# Designing a nanobody against HypC

HypC is a small bacterial protein that helps [NiFe] hydrogenases mature. The site on it combines strand and loop residues with a helical stretch near the C-terminus.

Target sequence: MCLAIPAKVVTIDRSMAKVDMMGNERVVSIDLVPEVTIGEYVLVHAGFAIGIIDAESAKETEELLLEVAMAYEEE

Starting nanobody: QVQLVESGGGLVQAGGTLKLSCAASGSTDSILRMAWYRQAPGKQRELVASITNKGKIKYADSVKGRFTISKDNAENTLYLRMNSLKPEDTAVYYCKAVALEGFDFESYWGQGTQVTVSS

Residues are numbered sequentially along each chain, not by an antibody scheme. Nothing here has been tested at the bench: structures and binding effects alike come from a model. Each round makes one nanobody mutation in the working design, the best one so far.

## D104V

Can valine replace Asp104 in CDR3? Predicted binding is weaker, so aspartate stays. It only grazes target Met1 and Cys2, yet with valine the model cannot place the nanobody reliably. Such light contact does not explain the loss.

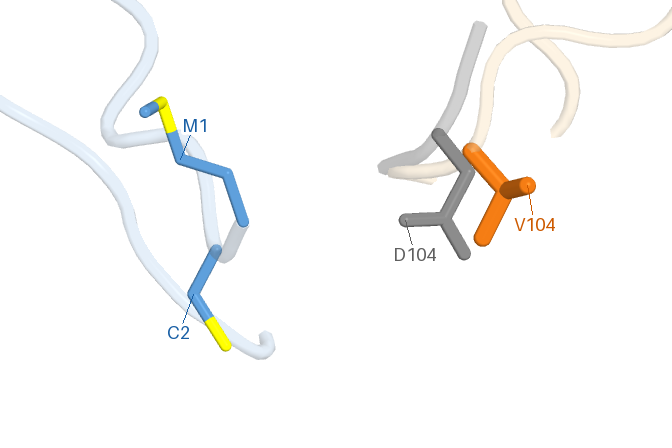
D104V beside target Met1 and Cys2, with the old side chain gray, the new one orange and target residues blue. In every panel, a dashed line is a polar contact in that particular model; the text counts only contacts that most of the models share.

## L32K

What happens when Leu32 in CDR1 becomes lysine? Computed binding goes up, and L32K enters the working design. Leucine rests against target Met22 and Leu66. Lysine keeps the Met22 contact and adds hydrogen bonds to that residue's backbone and to target Asn24. These probably outweigh the hydrogen bond lost between binder Arg33 and the target's Leu66 backbone.

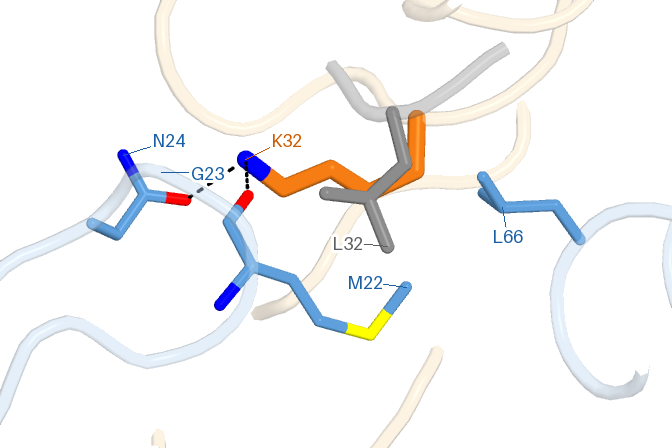
L32K with target Met22, Gly23, Asn24 and Leu66.

## K32Y

Would tyrosine serve at position 32? It is predicted to destabilize the complex greatly, and lysine remains. No dependable binding arrangement emerges. A rigid ring may be unable to reach target Met22 and Asn24 as the flexible lysine does.

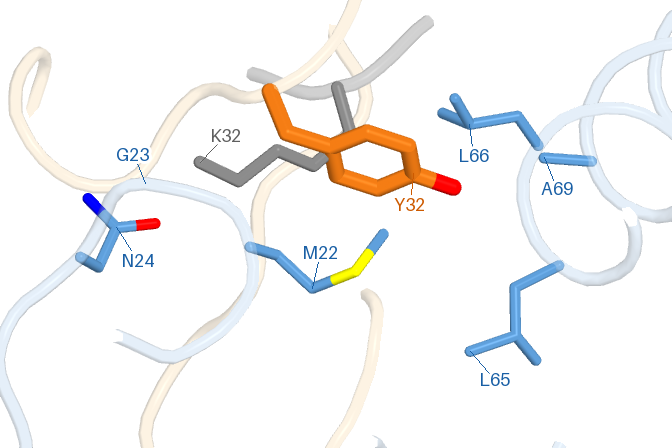
K32Y with target Met22, Asn24 and Leu66.

## L100I

Does it matter whether CDR3 residue 100 is leucine or isoleucine? Isoleucine is inferior by the score and is dropped. Leu100 touches target Met21 and hydrogen-bonds through its backbone to Arg26, whereas Ile100 contacts Met22 instead. Binder Thr52 also loses target Leu66. Branching next to the backbone may shift the loop out of position.

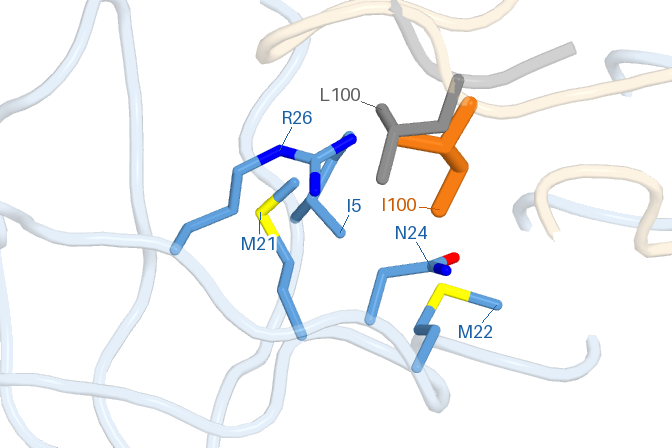
L100I with target Met21, Met22 and Arg26.

## F105L

How does leucine compare with Phe105 in CDR3? Predicted binding is stronger, and F105L is carried forward. The ring lies against target Leu3, Ile5 and Met22. Leucine keeps Met22 and meets Leu65 and Leu66 on the helix, although binder Thr52 loses its Leu66 contact. Leucine's shape seems to suit this hydrophobic junction better.

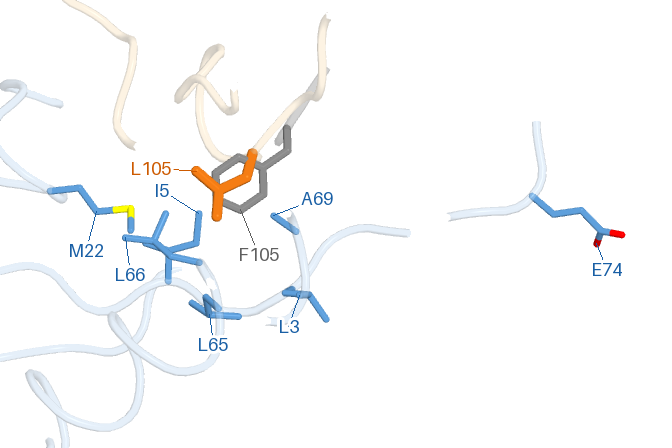
F105L with target Leu3, Ile5, Met22, Leu65 and Leu66.

## F103T

What does threonine do in place of Phe103 in CDR3? Computed binding goes down, so phenylalanine is kept. The ring spans target Met21, Arg26, Val28, Val44 and Gly47. Threonine gains a hydrogen bond to the Gly47 backbone but gives up Arg26 and Val28, while binder Leu105 trades target Leu65 and Leu66 for Ile5. The new bond apparently cannot repay the lost packing.

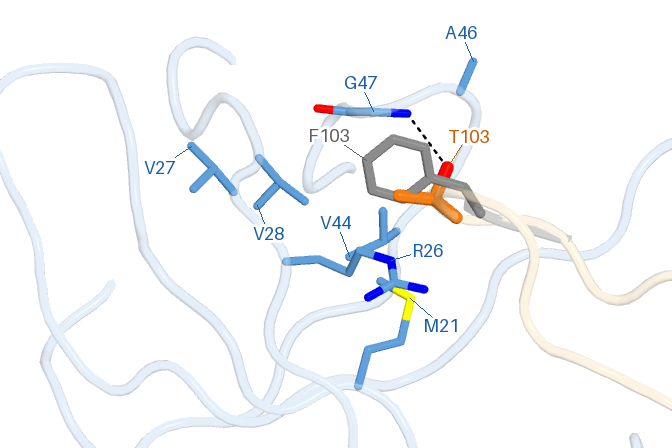
F103T with target Met21, Arg26, Val28, Val44 and Gly47.

## A35V

How does valine fare at Ala35 in CDR1? It is far inferior by the score, and alanine stays. Alanine just brushes target Met70, while valine makes fuller contact. However, binder Lys96 loses its hydrogen bond to the Met70 backbone, and binder Val98 loses target Ala69 and Met70. The added bulk probably pushes the helix away.

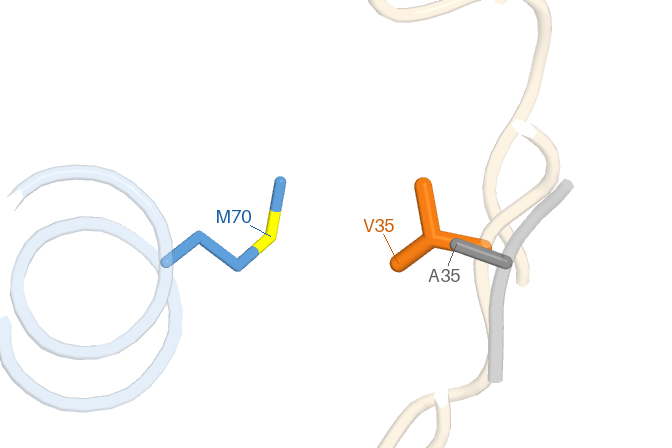
A35V beside target Met70.

## F103N

Can asparagine stand in for Phe103? Predicted binding is much weaker, and the mutation is discarded. The model finds no trustworthy placement for the nanobody. A small polar amide is plausibly a poor match for the largely nonpolar pocket around target Met21, Val28 and Val44.

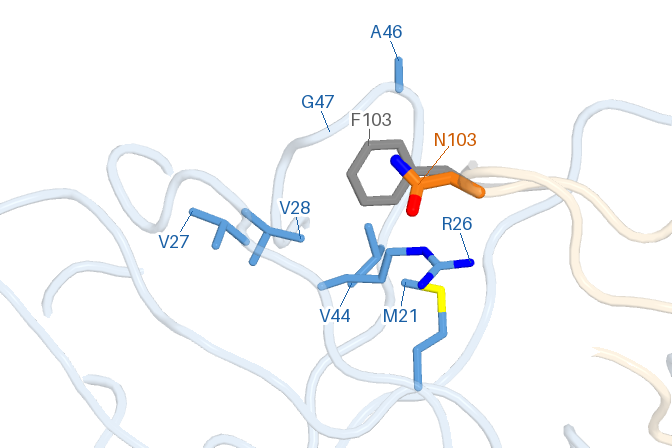
F103N with target Met21, Arg26, Val28 and Val44.

## D29N

What if Asp29 in CDR1 loses its charge and becomes asparagine? Computed binding is essentially unchanged, so the working design keeps aspartate. Both residues hydrogen-bond to target Asn24 through their backbone, which may be why the side chain swap matters little.

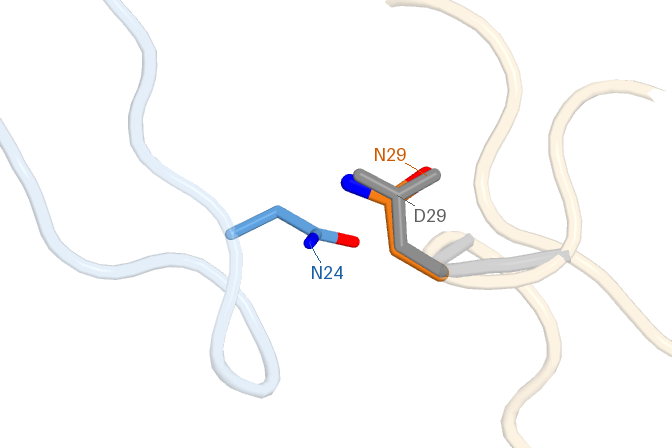
D29N beside target Asn24.

## F103M

What about methionine, which is hydrophobic, at position 103? It is predicted to destabilize the complex substantially, and Phe103 remains. Methionine still reaches target Met21, Arg26, Val28 and Gly47, but misses Val44, and binder Leu100 no longer rests against Arg26. A flexible chain may fill the pocket less well than a flat ring, though these modest changes hardly account for so large a drop.

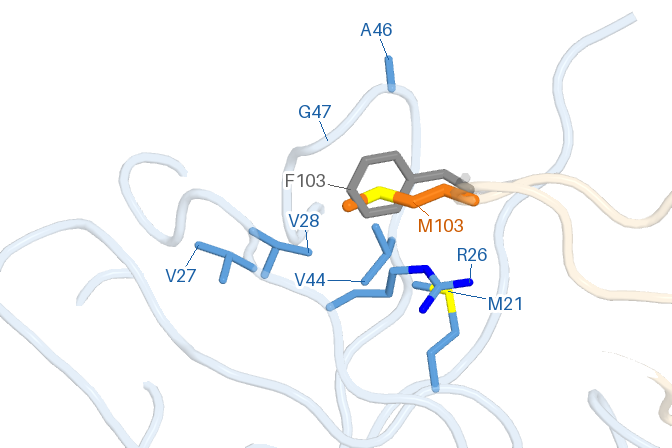
F103M with target Met21, Arg26, Val28, Val44 and Gly47.

## L105V

What follows from shortening Leu105 to valine? Computed binding falls sharply, so leucine is retained. The complex can no longer be modelled with confidence. Valine is probably too short to bridge target Met22 and the helix at Leu65 and Leu66.

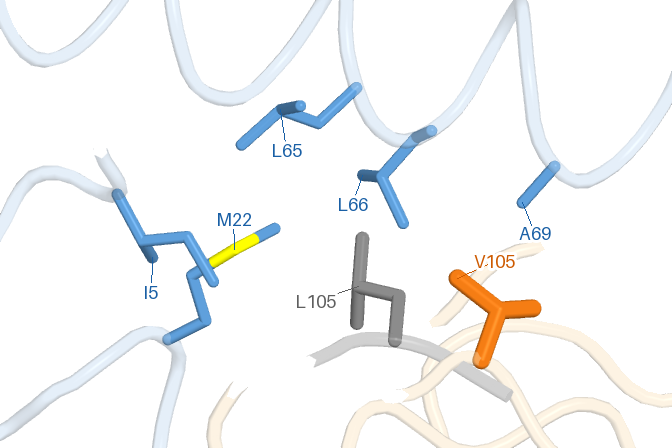
L105V with target Met22, Leu65 and Leu66.

## F103I

How does branched isoleucine do at position 103? Predicted binding is far weaker, and phenylalanine stays. The nanobody's position becomes uncertain, leaving no contacts to compare with the ring's reach from target Met21 to Gly47. Taken with methionine, this suggests that hydrophobicity alone does not satisfy the pocket.

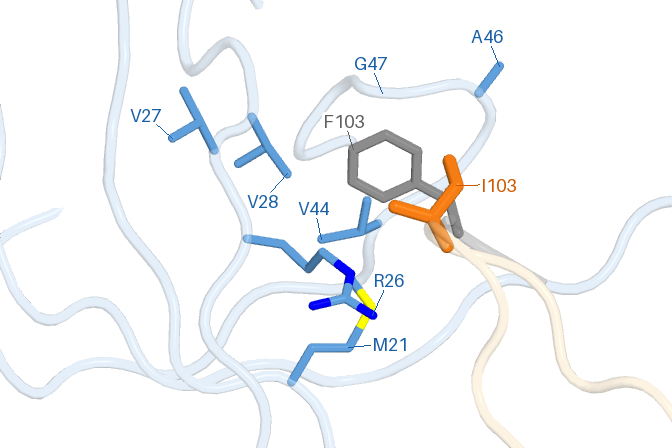
F103I with target Met21, Val28, Val44 and Gly47.

## R33G

What happens if Arg33 in CDR1 is cut back to glycine? The result is far superior by the score, and R33G joins the working design. Arginine lies against target Leu66 and Met70 and forms a salt bridge with Glu67, while glycine only skims Leu66 and Met70.

Elsewhere, binder Tyr37 and Lys96 gain hydrogen bonds to the backbones of target Ala71 and Tyr72, respectively, and binder Thr52 regains Leu66. Side chain contact is lost between binder Tyr37 and target Met70, and between binder Leu105 and target Leu66. Arginine may have hindered the seating of the helix at a cost greater than its salt bridge was worth.

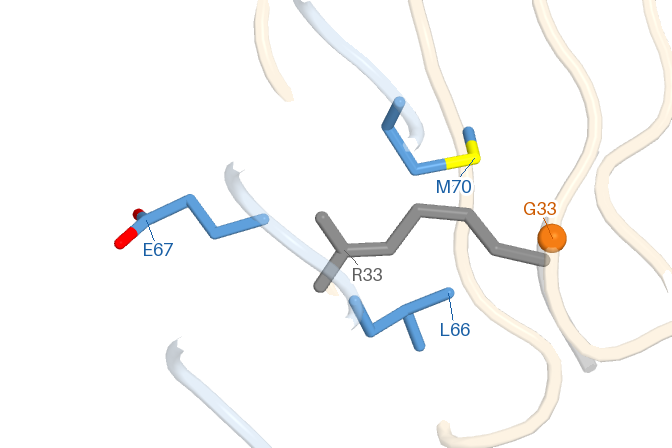
R33G with target Leu66, Glu67 and Met70.

## A35F

With Gly33 in place, how does phenylalanine fare at position 35? Computed binding drops steeply, and Ala35 is kept. The ring presses on target Met70, which alanine scarcely reaches, and binder Leu47 gains contact there too. But the hydrogen bonds from binder Tyr37 and Lys96 to the target's Ala71 and Met70 backbones disappear, as does the contact between binder Lys32 and target Leu66. As with valine, crowding is the likely cause.

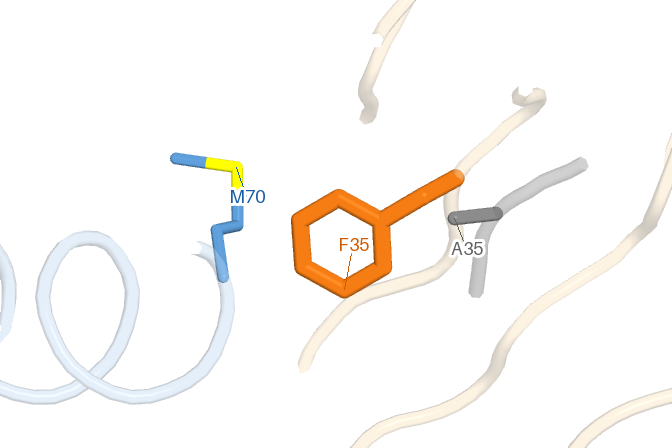
A35F beside target Met70.

## K32R

Is arginine interchangeable with Lys32? Predicted binding is weaker, so lysine stays. Arginine keeps the hydrogen bonds to target Met22 and Asn24 and the contacts with Met22 and Leu66. What disappears is the backbone hydrogen bond from binder Asp29 to Asn24, perhaps because the larger charged group disturbs the loop.

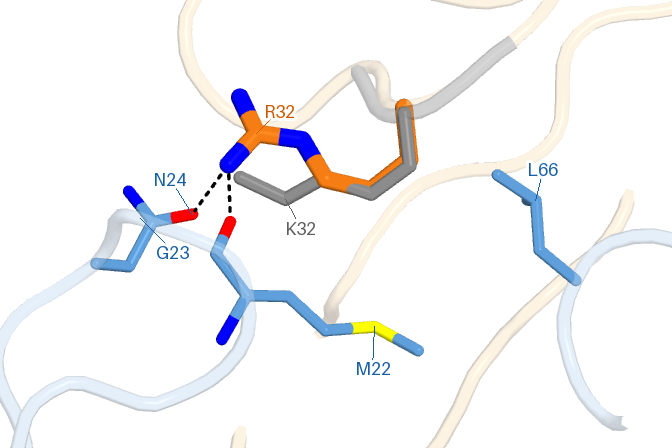
K32R with target Met22, Asn24 and Leu66.

## G33M

What does methionine do in place of Gly33? The two are about level by the score, and glycine is retained. Methionine settles against target Leu66 and Met70, which glycine hardly meets. Binder Ala35 and Tyr37 gain contact with Met70, and Leu105 with Leu66. In exchange, binder Thr52 loses Leu66, and Tyr37 and Lys96 lose hydrogen bonds to the target's Ala71 and Ala69 backbones. Since a long neutral side chain is tolerated, the earlier gain probably comes from removing arginine more than from smallness itself.

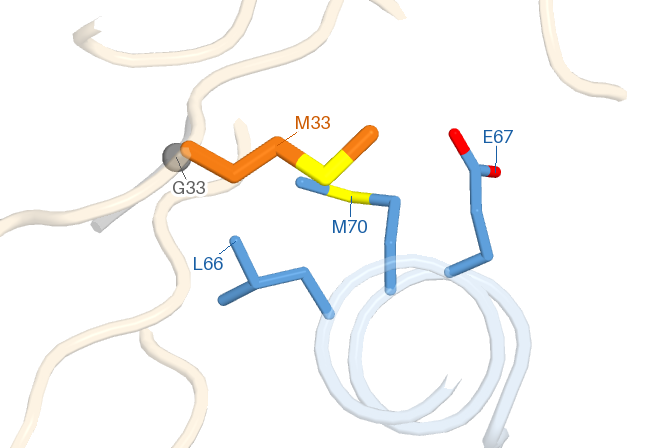
G33M with target Leu66, Glu67 and Met70.

## What HypC wants from a binder

The best design carries L32K, R33G and F105L. Its predicted binding is much stronger than that of the starting nanobody, and its interface is modelled with confidence.

Final sequence: QVQLVESGGGLVQAGGTLKLSCAASGSTDSIKGMAWYRQAPGKQRELVASITNKGKIKYADSVKGRFTISKDNAENTLYLRMNSLKPEDTAVYYCKAVALEGFDLESYWGQGTQVTVSS

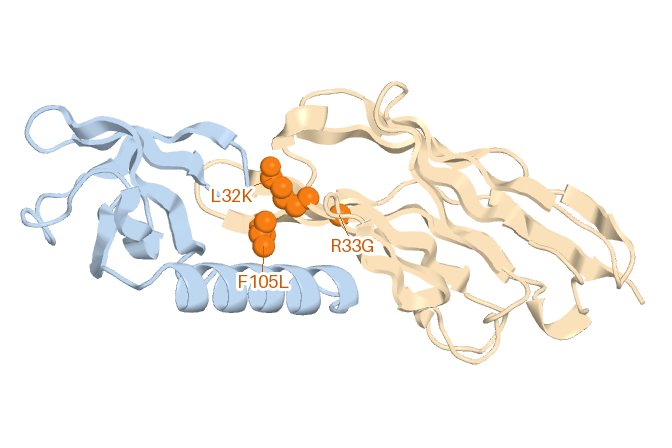
The whole final complex, with the target pale blue, the binder pale orange and side chains that differ from the start as orange spheres.

In CDR3, the predictions favor hydrophobic side chains of particular shapes. Phe103 fills the pocket lined by target Met21, Arg26, Val28, Val44 and Gly47. Leu100 lies along target Met21, Asn24 and Arg26, and Leu105 bridges Met22 and Leu65. In CDR1, they favor lysine at position 32, donating hydrogen bonds to target Met22 and Asn24.

Facing the target helix, they favor alanine at position 35 and glycine or methionine at 33. In the final model, binder Tyr37 and Lys96 bond to the target backbone between Ala69 and Tyr72. Binder Lys54 and Lys58 form salt bridges with target Glu62 and Glu67, though none of these polar anchors was mutated.

The predictions disfavor arginine at 32 or 33, tyrosine at 32, added bulk at 35, isoleucine at 100, valine at 104 or 105, and every replacement tried for Phe103. A new contact is worth judging by what it displaces elsewhere in the interface.